The starting design is a 120-residue nanobody that has no well-defined position on its target, the CAI-1 autoinducer sensor kinase/phosphatase CqsS from Pseudomonadota. All structures and binding effects described here are computed, and experiments would be needed to confirm them.

Target sequence: MPPLQQKPQQVLVVDDNKSVGDAFAALLDKLGYQHELCDSPERALQKLLRRPYDALLLDLQMPGIDGAALARQLRNRRGPNRHVPIIGISAYTPEQLTADQRALFDNYLMKPVRLDALSSALAEVFPAKD

Starting nanobody: QVQLVETGGGLVQAGGSLRLSCAASGNFDDLLAWGWFRQAPGKQRELVAAITLFGRTKYADSVKGRFTISRDNTKGSVYLQMNSLKPEDTAVYYCAASEFIDDEDDYDYWGRGTQVTVSS

The predicted pose of the binder on its target:
């Protein structure tokens, strides 16, 4: 086992469906990522304004709010996560988003999310390693 | 530091309408929640309506369908439209705002209040 010289990457999951959030938590555990679950875009923004995360998994179909609204707020504010990689999560294809919405996300996953798809999407948004 | 100032209170007959306004000054860019509270003489202060940065609202059961909270993002202002007013709505109304979202109606900043009086 190599020396532990880096902390595990921390992923914030924003989805108002508890079953989906728990499924993401289980997948992230299997992949070796640390995670927090958040069921409210307001509470997620509060967390994101106060401490850094390595990636954000963001549900685009939360009732009563456009998921892109959270991403837009985050990009337009000063803070530790202004440039955090954002992976959009949806039951629909990326072609159903406007160009402005697509520009807010660094990657995109369709529900239901599989382990290999999540692993690949996260690997694509992190900086390249030697 | 944020300062909140309410306007729009006054005397109105039952069945009438009023619109309360709350203006924010200072460093209000970090606010995440706004609320209107009221306190009648001899009663505890109660939440009337609340709204978040993302537009999610909640209302006291006693005002649902009659009152509407709204917000102007560009001006840092929040409003309470009060329709079908009843004598029971008579109270001092307070604007409140917070940099936090919690379940306990615990707000960081408070206005001084504006009197609303509804005559029968």
């Amino acid at each position: 086992m190599p020396p532990l010289q880096q902390k595990p990457q921390q992923v914030l999951v924003v989805d108002d469906n508890k079953s989906v959030g728990d499924a993401f938590a289980a997948l992230l555990d299997k992949l070796g990522y640390q995670h927090e679950l958040c069921d409210s875009p307001e509470r997620a923004l509060q967390k994101l304004l106060r401490r850094p995360y390595d990636a954000l998994l963001l549900d685009l179909q939360m009732p009563g709010i456009d998921g892109a609204a959270l991403a837009r707020q985050l990009r337009n504010r000063r803070g530790p996560n202004r440039h955090v990689p954002i992976i959009g999560i949806s039951a629909y294809t990326p072609e159903q988003l406007t160009a402005d919405q697509r520009a807010l996300f660094d990657n995109y996953l369709m529900k239901p999310v599989r382990l290999d798809a999540l692993s690949s999407a996260l690997a694509e948004v992190f900086p390249a390693k030697d | 530091q944020v300062q909140l100032v309410e306007t729009g209170g006054g005397l109105v007959q039952a069945g009438g309408s009023l619109r309360l306004s709350c203006a924010a000054s200072g460093n209000f860019d970090d606010l995440l929640a706004w609320g209107w509270f009221r306190q009648a003489p001899g009663k505890q202060r109660e939440l009337v309506a609340a709204i978040t940065l993302f537009g999610r609202t909640k209302y006291a059961d006693s005002v649902k369908g009659r009152f509407t909270i709204s917000r102007d993002n560009t001006k840092g202002s929040v409003y309470l439209q009060m329709n079908s007013l009843k004598p029971e709505d008579t109270a001092v109304y307070y604007c409140a705002a917070s940099e936090f979202i919690d379940d306990e109606d615990d707000y960081d900043y408070w206005g001084r209040g504006t009197q609303v009086t509804v005559s029968s």

Residues are numbered sequentially along each chain, not by an antibody scheme, and all substitutions are in the binder.

The first candidate, F54E, replaces an aromatic ring in CDR2 with an acid. With the pose unsettled, F54 has no assignable partners. Predicted affinity falls. The pose remains uncertain, so contacts cannot explain the result, and F54 stays.

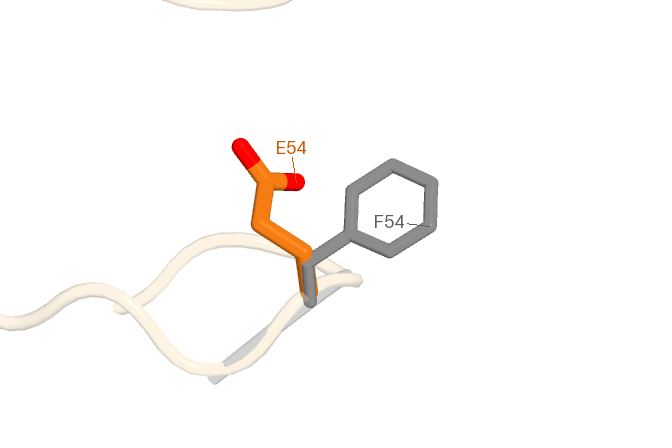
F54E, with the old binder laid onto the new pose, the old side chain gray and the new one orange; target residues, blue in close-ups, are too distant to appear here. The close-ups each come from a single predicted structure, whose polar contacts are dashed; only those that persist from model to model count as bonds in the text.

R56K exchanges one positive CDR2 side chain, also without known partners, for another. The substitution is expected to hurt and is dropped. No reliable pose emerges, though the result suggests that charge alone does not replace arginine.

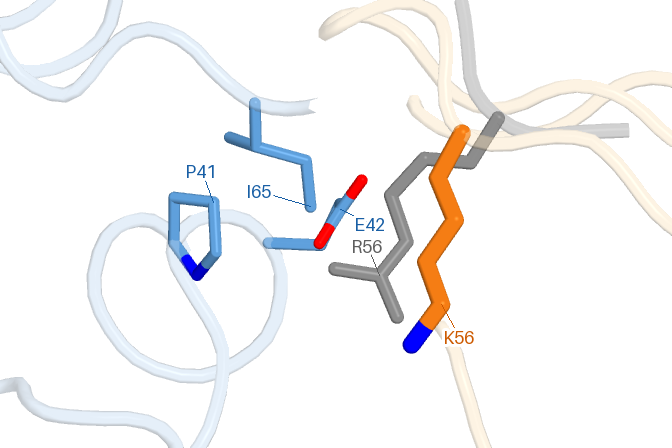
R56K with target P41, E42 and I65.

L53F puts an aromatic ring in place of a CDR2 leucine whose contacts are likewise undefined. Predicted binding is weaker, and leucine is retained. The extra bulk may be unwelcome, but the placement is too uncertain to show why.

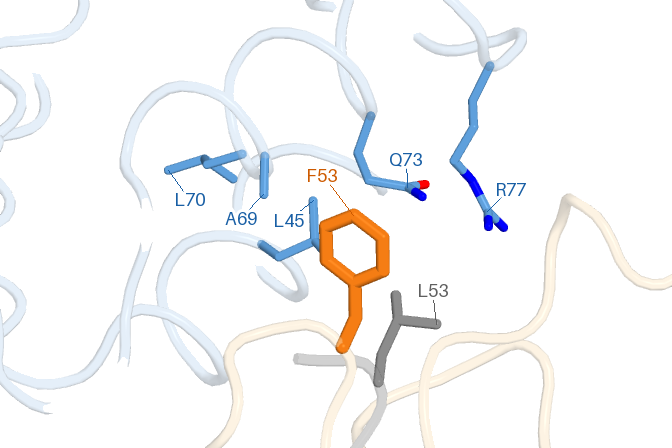
L53F with target L45, A69, L70, Q73 and R77.

In CDR3, F100D turns a phenylalanine with no established contacts into a small acid. Predicted affinity rises, making this the best design so far. The nanobody now takes a defined pose, with D100 grazing target Q46 and R50. Aspartate plausibly suits this polar, positive patch better than a hydrophobic ring does.

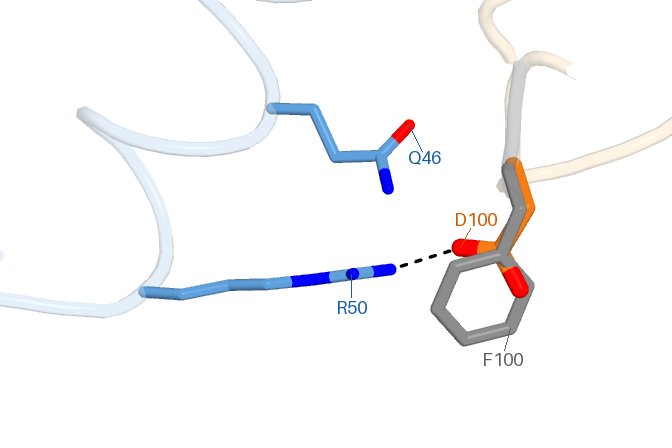
F100D with target Q46 and R50.

On that background, L53K places a charge where leucine rests against target Q73. This candidate is expected to be a much weaker binder and is set aside. The defined pose disappears, perhaps because lysine is poorly accommodated near the target's hydrophobic L45 and positive R77.

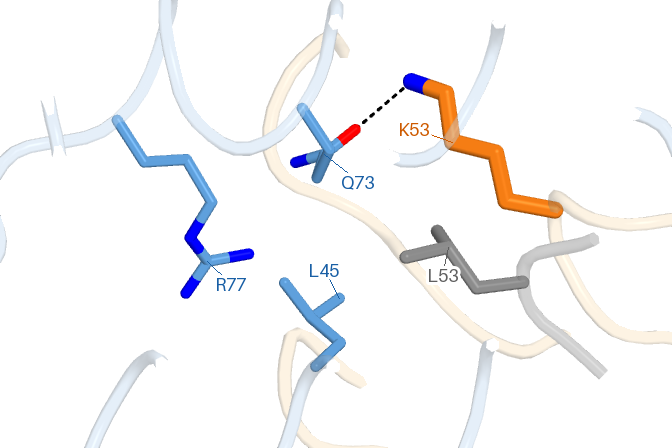
L53K with target L45, Q73 and R77.

F54Q/E99K alters two loops. Binder F54 nestles among target P41, E42, L45, I65, A69, L70 and Q73, while binder E99 only brushes target Q46 and R50. Predicted affinity decreases sharply, and neither substitution is kept. The nanobody can no longer be placed reliably. Removing the ring from a largely hydrophobic pocket is the likelier cause, consistent with F54E, although the two changes are not separated.

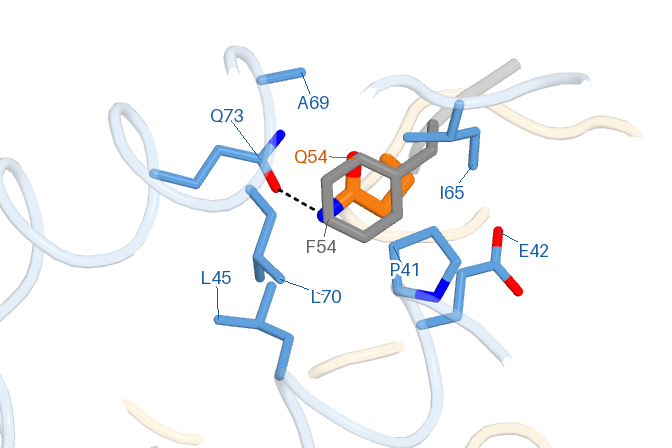
F54Q with target P41, E42, L45, I65, A69, L70 and Q73.

E99R/I101V changes that same lightly engaged glutamate along with an isoleucine that lies against target E42 and R43 and has a backbone hydrogen bond to target Q46. Together they are expected to help, and both are carried forward. V101 preserves the isoleucine's contacts, and R99 gains a backbone hydrogen bond to target R50. The loop may sit better against the helix, but neither substitution can be credited alone.

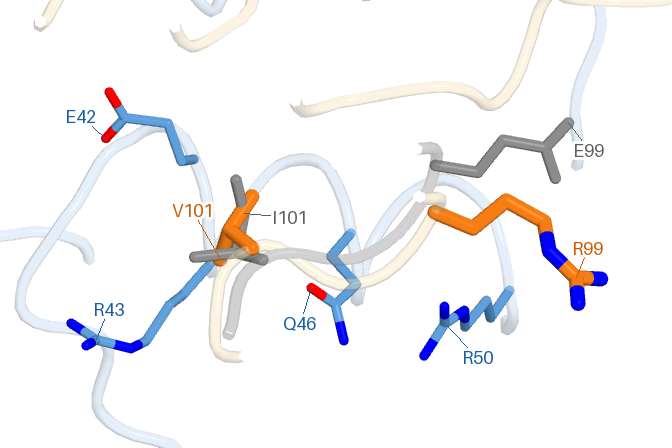
E99R/I101V with target E42, R43, Q46 and R50.

A33L enlarges a CDR1 residue that has no persistent contact with the target. Predicted binding is stronger, and L33 joins the best design so far. Leucine makes no lasting contact either, so the interface does not explain the gain; better packing within the nanobody is one possibility.

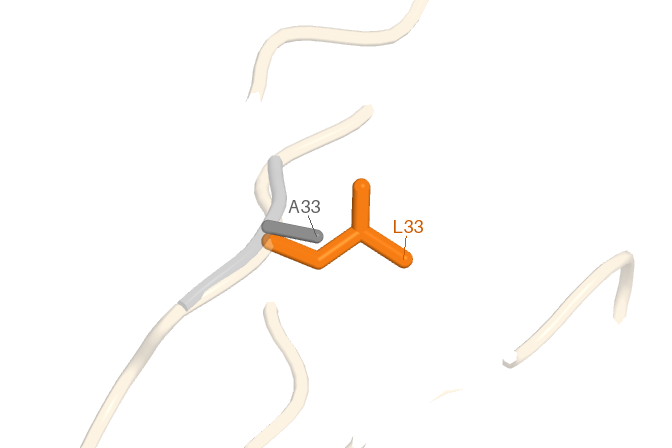
A33L, with no target residue near enough to draw.

D102R reverses the charge of a CDR3 aspartate that forms a salt bridge with target R43. Predicted affinity falls steeply, so D102 remains. The candidate has no dependable pose, probably because an attractive ion pair has become two repelling arginines.

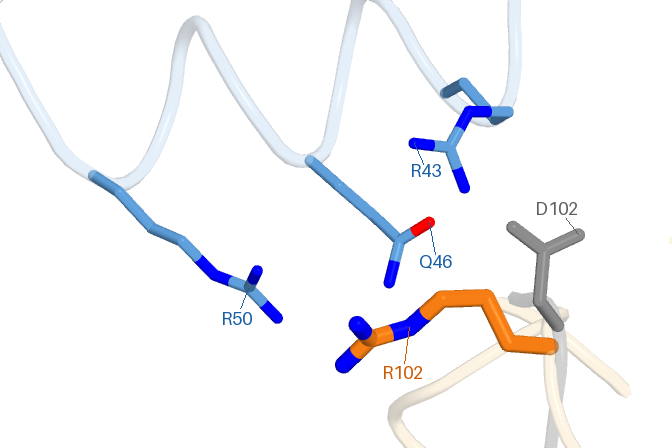
D102R with target R43, Q46 and R50.

L32E introduces an acid where a CDR1 leucine leans on target L45 and Q46. It is expected to hurt considerably and is discarded. The binding position becomes uncertain, which may reflect the cost of stripping water from a carboxylate to press it against a partly hydrophobic surface.

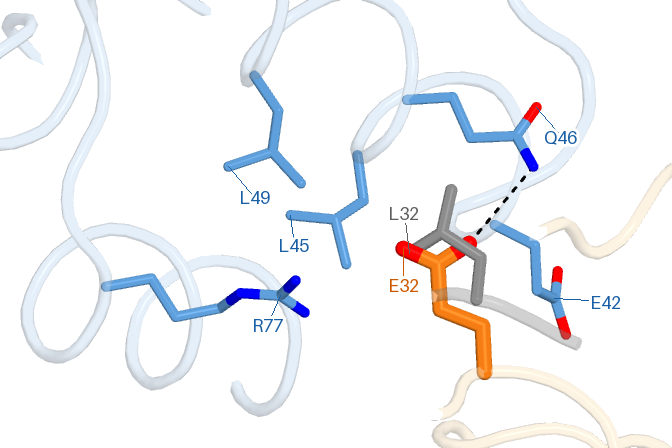
L32E with target E42, L45, Q46, L49 and R77.

D100T swaps the aspartate at the edge of target Q46 and R50 for a neutral, branched residue. Predicted affinity decreases, leaving D100 in place. Threonine packs against target Q46, but the backbone hydrogen bond between binder R99 and target R50 is lost. Since aspartate is favored over both phenylalanine and threonine, its charge or its influence on loop shape may matter more than direct packing.

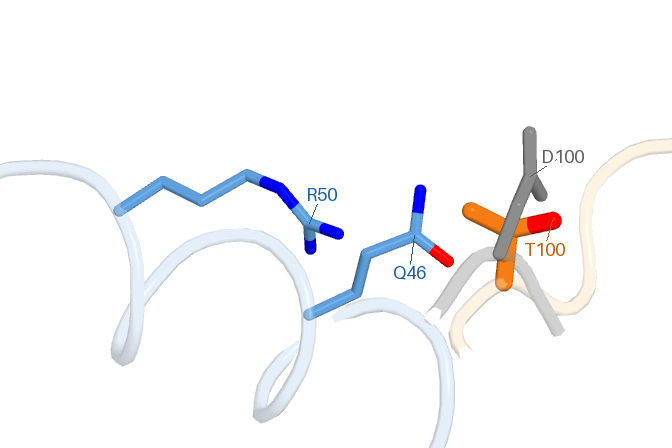
D100T with target Q46 and R50.

T52A trims a CDR2 threonine that both touches and hydrogen-bonds to target E42. The result is expected to be a weaker binder, and T52 is retained. Alanine still contacts E42, and binder F54 gains a backbone hydrogen bond to it, but the threonine's bond and the salt bridge from binder R56 are gone. The hydroxyl may help hold the target glutamate where the arginine can reach it.

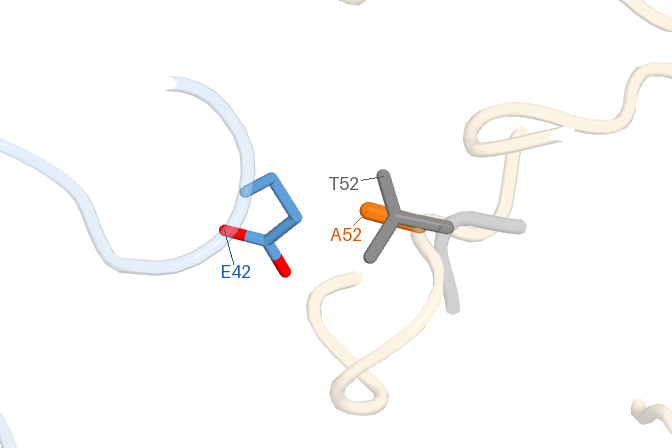
T52A with target E42.

L53A shortens the leucine lying against target Q73. Predicted affinity is essentially unchanged, and the substitution is not adopted. A53 forms a backbone hydrogen bond to that glutamine. Elsewhere, binder D29 gains a salt bridge with target R78, binder L31 a backbone hydrogen bond to target R77, and binder L32 contact with target L49, while binder V101 parts from target R43. These gains apparently do no more than offset the lost packing.

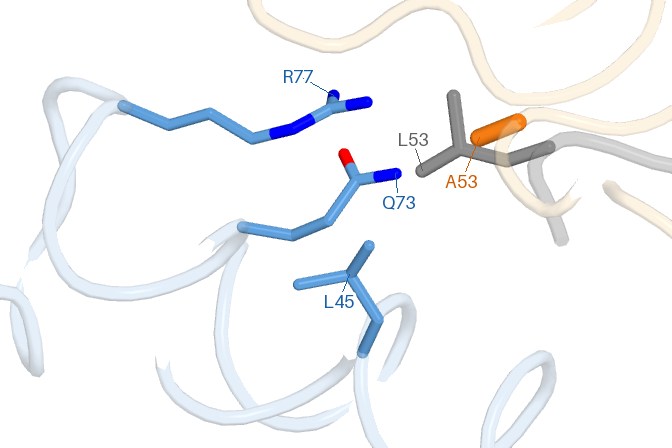
L53A with target L45, Q73 and R77.

L32F sets a larger hydrophobic side chain where leucine meets target L45 and Q46. Predicted binding is far weaker, so L32 stays. The ring keeps both partners and reaches target L49, but binder L53 loses target Q73 and binder V101 loses target R43. It may wedge the other loops out of position. Taken with L32E, this suggests that size and shape matter here as well as hydrophobicity.

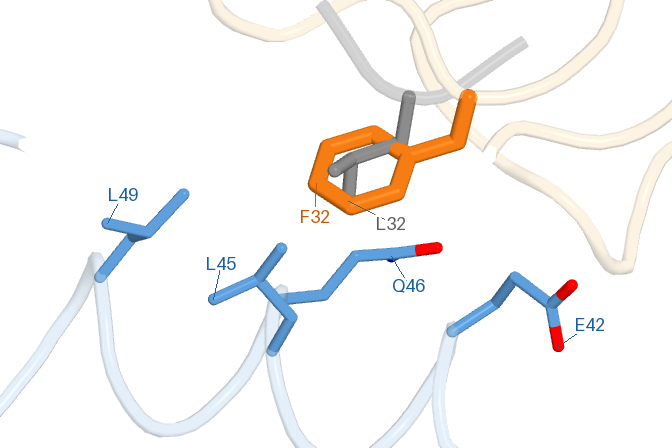
L32F with target E42, L45, Q46 and L49.

L53V replaces the leucine contacting target Q73 with a shorter, beta-branched residue. Predicted affinity increases, giving a new best design so far. Valine rests on target L45 instead, and binder L32 now extends to target L49. A compact hydrophobic group seems to fit best: phenylalanine and leucine may be too bulky, lysine brings a charge, and alanine offers little packing surface.

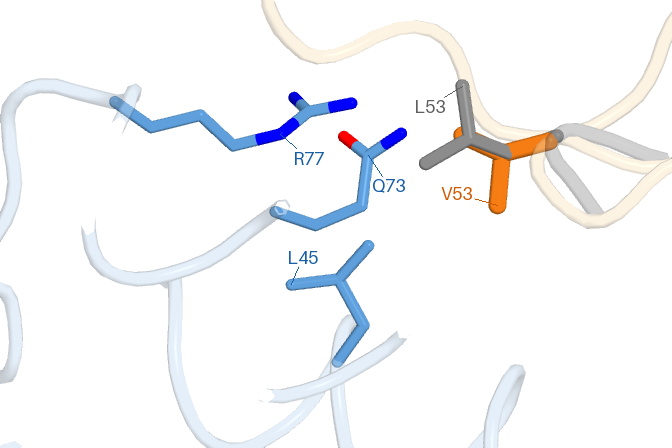
L53V with target L45, Q73 and R77.

D29E lengthens a CDR1 acid that has a backbone hydrogen bond to target R77. Predicted binding stays about the same, and D29 is kept. Glutamate makes the same bond, which appears insensitive to side-chain length.

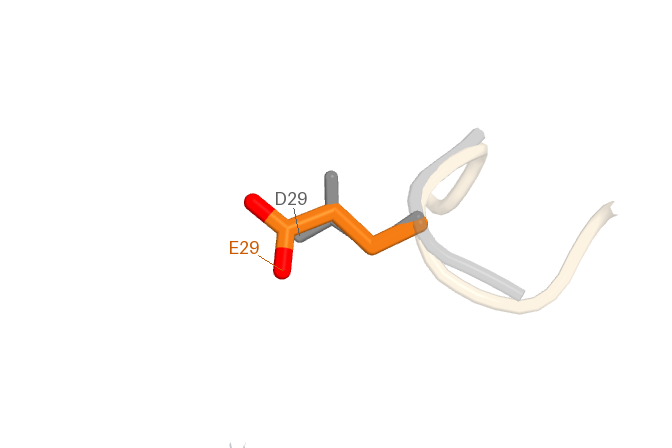
D29E, with no target residue close enough to be shown.

The best design overall is A33L/L53V/E99R/F100D/I101V. It has a confidently modelled interface and is expected to be a much stronger binder than the starting nanobody.

Final sequence: QVQLVETGGGLVQAGGSLRLSCAASGNFDDLLLWGWFRQAPGKQRELVAAITVFGRTKYADSVKGRFTISRDNTKGSVYLQMNSLKPEDTAVYYCAASRDVDDEDDYDYWGRGTQVTVSS

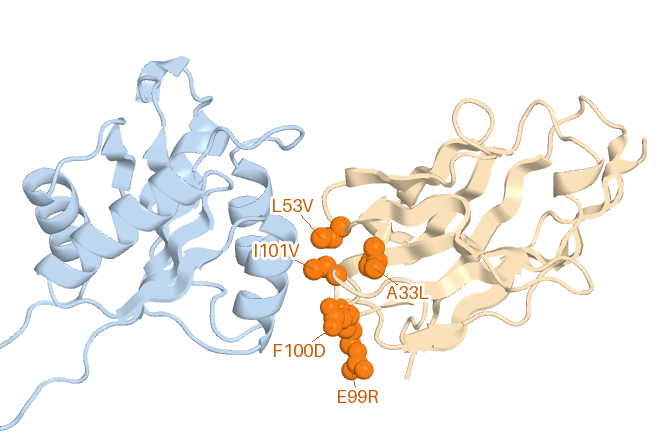
The final complex, with the target pale blue, the binder pale orange and side chains that differ from the start as orange spheres.

The predictions favor a binder that covers the target's hydrophobic patch around L45 with closely fitting side chains. Phenylalanine at binder position 54 fills the pocket lined by target P41, L45, I65, A69 and L70, supported by valine at binder position 53 and leucine at 32. Polar pairings lie alongside: binder T52 and R56 engage target E42, and binder D102 pairs with target R43. Backbone hydrogen bonds link binder positions 29, 99 and 101 to target R77, R50 and Q46, respectively. In the binder, the R99/V101 pair is also preferred, as are D100 and L33 despite little or no direct contact. The predictions argue against charges at binder positions 32 and 53, aromatic bulk at those same sites, a polar replacement for F54, lysine at 56, loss of the T52 hydroxyl, and a positive charge at 102.